# Mutating a minibinder against a MobA-like protein

The target is a MobA-like NTP transferase domain-containing protein from Planctomycetota.

Target sequence: MDQSAQSTAESRIPEVSDCVILAGGAGKRMGGPKAVLEYQGQRLIERIHSTVTPLFERVCASVKSPEIIKQFSALDWHTVVEDPPEANSLHQVLENVIDTVQAPVFVVAVDLPELSAPLIRKICSHYSPGKSVIAVEDDRPQPLAAIWDPTALDFSTPQNGDLALLAWVRRAPFVQLNWPQDFPGIDAQSPFRNLNEPRDLSNETGSP

Starting binder sequence: DEALEAFKERYLDKGLATEEDYENFKEDVERFKAAGIKPTPEQLLAYYDFYQRKNKGRVIPATPKGMREHLERAEEEARR

Predicted starting complex, target first:
Amino acid sequence: MDQSAQSTAESRIPEVSDCVILAGGAGKRMGGPKAVLEYQGQRLIERIHSTVTPLFERVCASVKSPEIIKQFSALDWHTVVEDPPEANSLHQVLENVIDTVQAPVFVVAVDLPELSAPLIRKICSHYSPGKSVIAVEDDRPQPLAAIWDPTALDFSTPQNGDLALLAWVRRAPFVQLNWPQDFPGIDAQSPFRNLNEPRDLSNETGSP
Amino acid sequence: DEALEAFKERYLDKGLATEEDYENFKEDVERFKAAGIKPTPEQLLAYYDFYQRKNKGRVIPATPKGMREHLERAEEEARR
């Protein structure tokens, strides 16, 4: 942490060039796929795509089925990665993404609509080769707001369900960035809040 | 066609790929062609070997830029 001020000056450590948006959520509680739900006048997938496109050289989608991406063919996708046919857990989806990209990759979910470019830049600024970086809010790691470096992690260990993934993440050698302490100058209420219910679409959580 | 025959000889006829793998390979060839990209048979086989055979889920380059980058990377990896 203390040395990152020197490394931002001129000669550069390799940056994270790849971003994968996980767009495969079914959104049962939301009445349909989360990617096509609107938040503040934008479909979620369009919103996160516009946020990450200026930041990364290659923006990819990970989907359960490519039919959803056809609705967004006007968006500039480098690659579409289909979930393995038998995948039934986030761990399996992430393993497939990491194995496909084979480079450090920023992984982000469509249901984090308050994630901003300055916040993502801050996460990326803590990346160095051989280390993964993960955001943490309220002592909860955010694996879908994180840089995954395939050389830093043995992710092939069997996992079951999302709880197994979070337990694994807590023990893995991630650089952890705690919201809000490690994000000075970024003005947000709950930047890692997921949209899980229809009332979340109104953005009312920020008005006490 | 040259690439399709090479795929059969290298993978399908040797039991190293399924009929579904072959159909998917044909779709990939058509996707490159529709984008105006004319990869050689060697590039297409390297692409299949690196991106489709070694991955658990399908990988679909969605833009001409992505297609050229995938072909280039697969070719580099084939040189190992």

All structures and outcomes here are computational predictions about the binding interface, not measurements.

## Round 1: K54R

Binder loop residue K54 has no consistent contact with the target. What happens when it becomes arginine?

Prediction: The design ranks about the same, and the mutation is not kept. R54 grazes target D99 and Q102. Binder R73 gains a hydrogen bond to target Q102 while binder G57 loses one to target N96, changes that may offset each other.

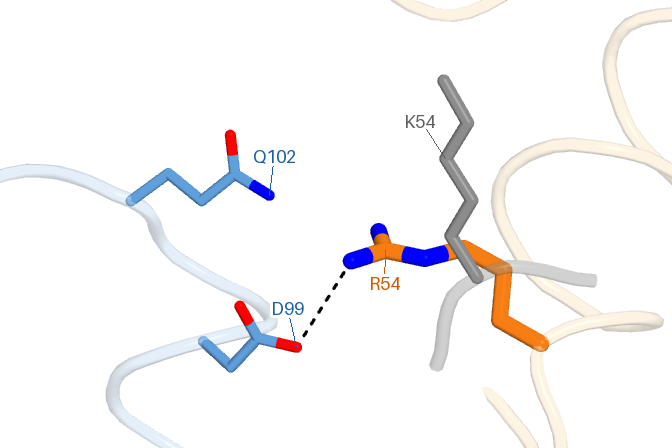
K54R near target D99 and Q102, with the old side chain gray, the new one orange and target residues blue. Each close-up shows one of several predicted models, with close polar atoms joined by dashes; the description keeps to bonds found in a majority of the models.

## Round 2: R58D

Binder loop residue R58 lies against target E82, and their backbones share a hydrogen bond. How does aspartate fare here?

Prediction: It ranks far worse and is dropped. The binder cannot be placed reliably on the target, plausibly because a negative side chain now sits beside the negative E82.

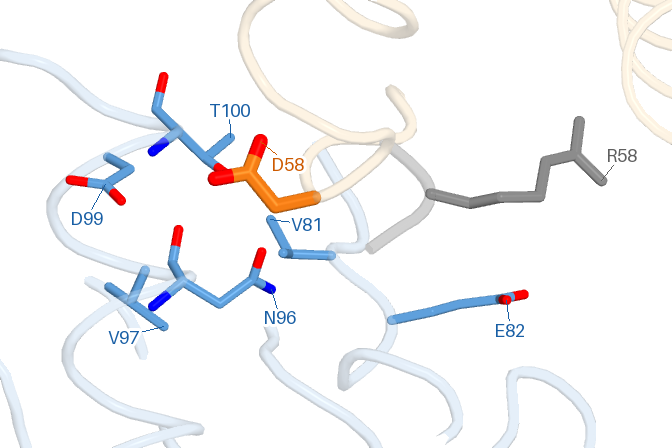
R58D laid onto the earlier pose, near target E82, N96 and D99.

## Round 3: F50L and A62P

Binder helix residue F50 brushes target Q102, while binder loop residue A62 rests on target W77 and hydrogen-bonds to the H78 backbone. What do leucine at 50 and proline at 62 do?

Prediction: The pair comes out behind and is discarded. No dependable pose emerges. Proline lacks a backbone NH and could disrupt the bond to H78, but the two mutations' effects cannot be separated.

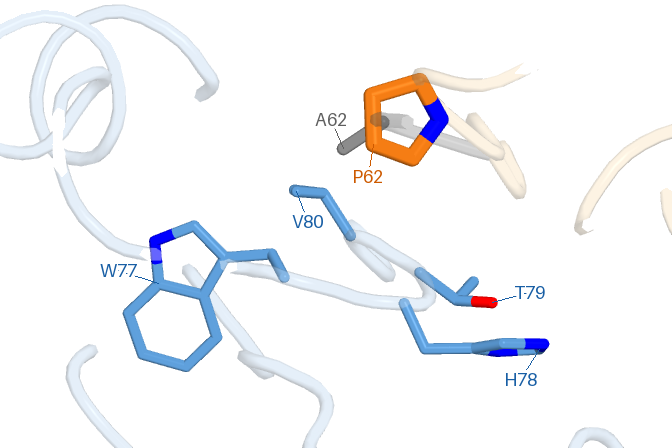
A62P beside target W77, H78, T79 and V80.

## Round 4: G66A

G66, in the binder's fourth helix, only skims target H78. What does alanine change?

Prediction: The design is predicted to bind far better and becomes the best design so far. A66 packs against H78. Its methyl group probably fills a small gap, and alanine also favors a helix more than glycine does.

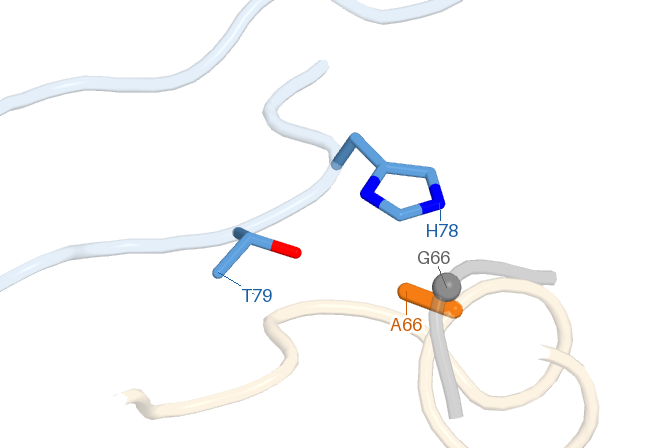
G66A beside target H78 and T79.

## Round 5: K8E and R58K

K8, in the binder's first helix, makes no lasting target contact, while binder R58 packs and pairs backbones with target E82. What follows from glutamate at 8 and lysine at 58?

Prediction: Together they are expected to hurt, so neither is kept. K58 retains both interactions with E82, and E8 gains none. The contacts do not explain the decline.

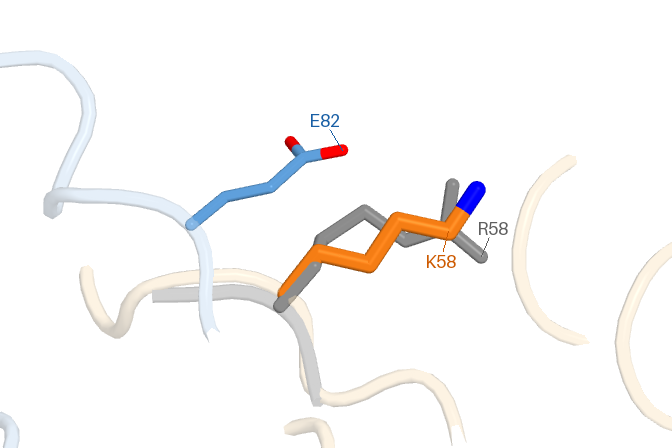
R58K beside target E82.

## Round 6: K56N and R58K

Binder loop residue K56 lightly touches target P85, N96 and D99, and binder R58 sits against target E82. What if they become asparagine and lysine, respectively?

Prediction: This variant falls far behind and is set aside. Its placement on the target is uncertain. Losing a positive charge near the acidic D99 may matter, though K56N is not tested alone.

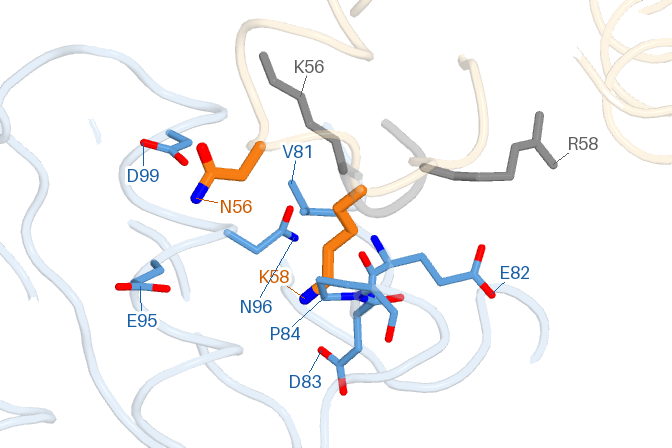
K56N and R58K laid onto the earlier pose, near target E82, N96 and D99.

## Round 7: A62Q

Binder A62 contacts target W77 and shares a backbone hydrogen bond with H78. How does glutamine compare?

Prediction: It ranks better and joins G66A in the best design so far. Q62 keeps the backbone bond and lies along target W77, H78, T79 and V80. The longer side chain likely helps by covering more of this surface.

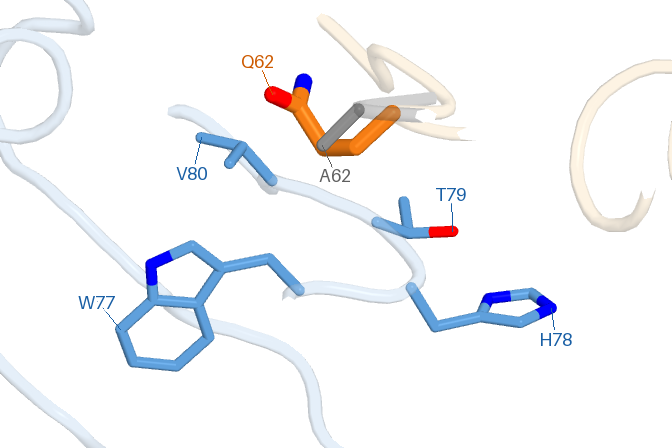
A62Q with target W77, H78, T79 and V80.

## Round 8: I60L

Binder strand residue I60 forms a backbone hydrogen bond with target strand residue V80. Does switching to leucine matter?

Prediction: The ranking is essentially unchanged, and I60 stays. L60 preserves the bond and packs against target P66, V80 and E82. The added contact brings no clear gain, suggesting that backbone pairing matters more here.

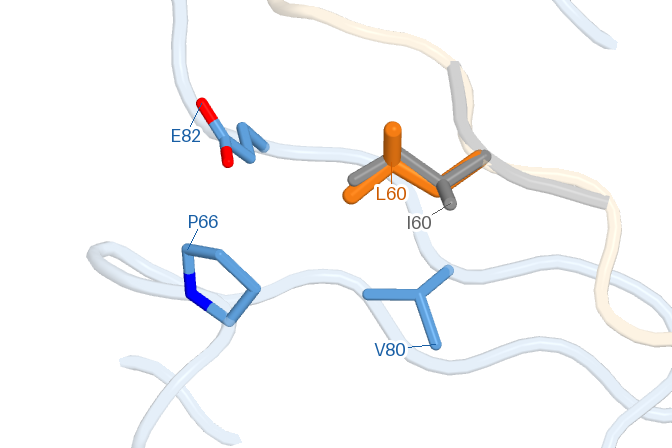
I60L with target P66, V80 and E82.

## Round 9: R58D

Binder R58 still packs and pairs backbones with target E82. What does aspartate do with G66A and A62Q in place?

Prediction: It is predicted to impair binding severely, so R58 remains. Again no reliable pose is found, consistent with repulsion from this acidic part of the target.

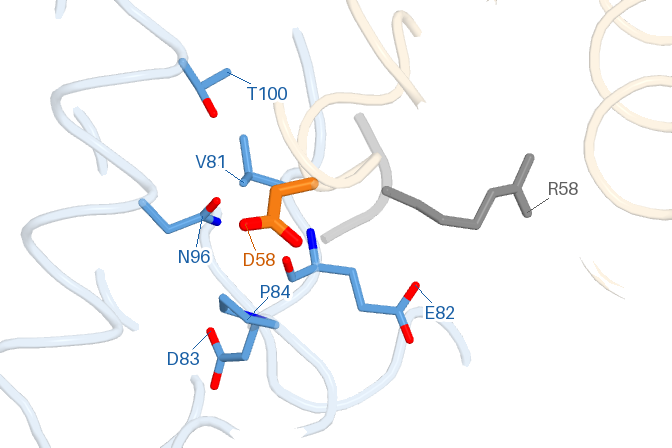
R58D laid onto the earlier pose, near target E82, D83 and N96.

## Round 10: R73L

R73, in the binder's fourth helix, hydrogen-bonds to target Q102. What is the effect of leucine?

Prediction: The two designs come out roughly level, and R73 is retained. L73 has no persistent target contact, so the bond to Q102 appears dispensable.

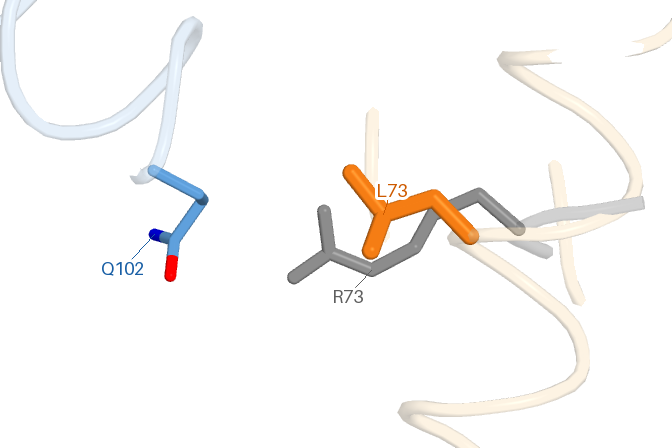
R73L near target Q102.

## Round 11: G57H and T63I

In the binder's loops, G57 grazes target E82, D83, P84 and N96, and T63 brushes target W77 and H78. How do histidine at 57 and isoleucine at 63 fare?

Prediction: The design ranks far worse, and both mutations are dropped. It has no well-defined pose. Histidine may crowd the target or distort a loop that relies on glycine's flexibility, although T63I could also contribute.

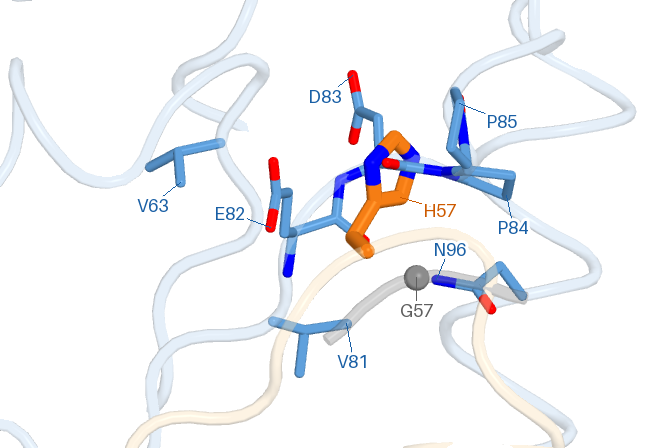
G57H laid onto the earlier pose, near target E82, D83, P84 and N96.

## Round 12: R58K

Binder R58 lies against target E82, bonded backbone to backbone. What does lysine do on its own?

Prediction: Little change in binding is expected, and R58 stays. K58 keeps both interactions, so either long, positive side chain seems to suit the site. This points toward K8E and K56N in rounds 5 and 6, though those designs also lack A62Q.

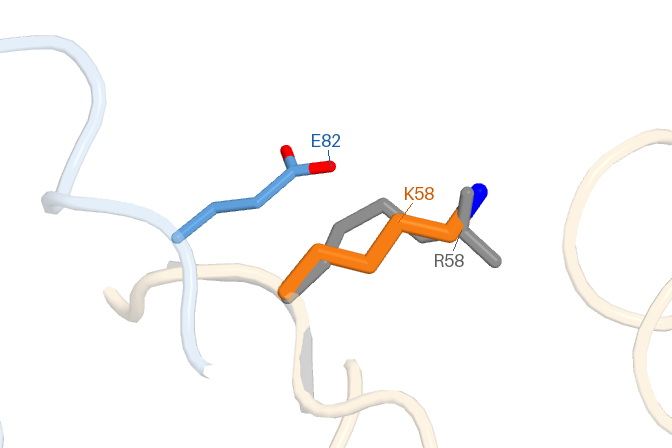
R58K next to target E82.

## Round 13: N55G and E77A

Neither binder loop residue N55 nor binder helix residue E77 consistently touches the target. What happens with glycine at 55 and alanine at 77?

Prediction: The pair comes out ahead, and both enter the best design so far. G55 skims target P84 and P85, while A77 stays off the interface. Binder R73 shifts its hydrogen bond from target Q102 to the V101 backbone. Glycine may ease the loop's turn, or losing a negative charge may suit the acidic target, but neither mutation can be credited alone.

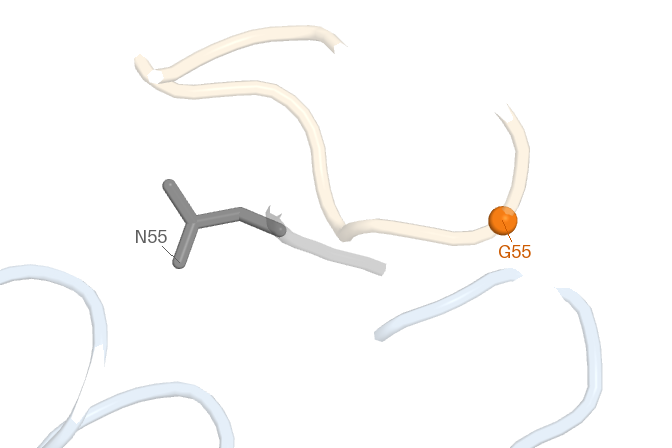
N55G with the old binder laid onto the new pose and no target residue close enough to draw.

## Round 14: G57L

The backbone of binder G57 hydrogen-bonds to target N96. What does leucine do at this loop position?

Prediction: It is expected to hurt greatly and is not kept. L57 presses against target V81, D83 and N96, but the hydrogen bond disappears, as does a salt bridge between binder K56 and target D99. The bulk probably displaces the loop, which would also fit round 11.

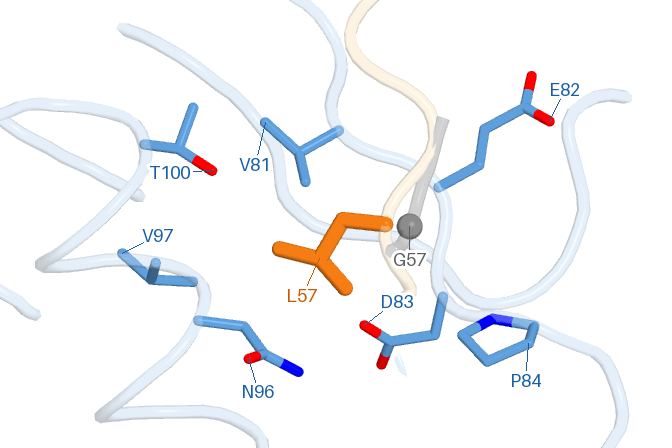
G57L among target V81, D83 and N96.

## Round 15: V59N

Binder strand residue V59 packs against target T100. How does asparagine compare?

Prediction: The variant is predicted to bind far worse, so V59 stays. N59 makes only glancing contact with target T79, V80, V81 and T100. Valine is nonpolar and favors strands, so asparagine likely weakens both the packing and the strand.

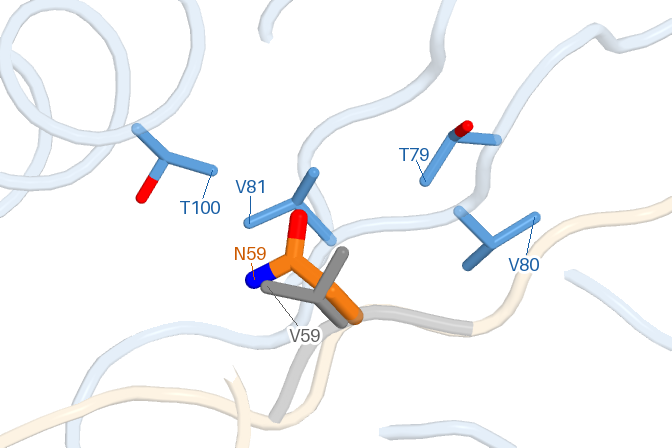
V59N with target T79, V80, V81 and T100.

## The final design

The overall best carries N55G, A62Q, G66A and E77A. It ranks far better than the starting design, and its interface is predicted with confidence.

Final sequence: DEALEAFKERYLDKGLATEEDYENFKEDVERFKAAGIKPTPEQLLAYYDFYQRKGKGRVIPQTPKAMREHLERAEEAARR

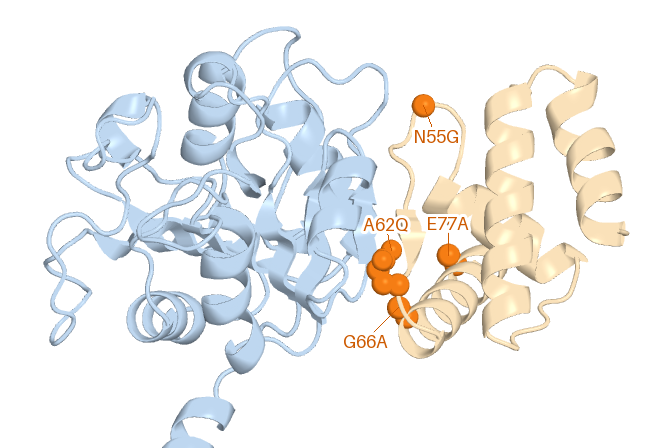
The final complex, with the target pale blue, the binder pale orange and side chains that differ from the start as orange spheres.

## What does this target want from a binder?

The predictions favor backbone pairing along the target's strand, with binder R58, I60 and Q62 bonded to target E82, V80 and H78, respectively. Position 58 suits arginine or lysine, 59 a nonpolar valine against target T100, and 60 isoleucine or leucine. At 62, glutamine is preferred to alanine.

In the binder's fourth helix, alanine at 66 against target H78 gives the largest predicted gain. Binder E69 and H70 hydrogen-bond to target H78 and T79, and binder K65 forms a salt bridge with target E57, though these three positions are untested. In the loop before the strand, the final model has binder R53 and K56 forming salt bridges with target D99, and binder G57 bonded to target N96.

The predictions argue against aspartate at 58, bulk at 57 and asparagine at 59. Proline at 62 and loss of the positive charge at 56 also look risky, though that evidence comes only from paired mutations.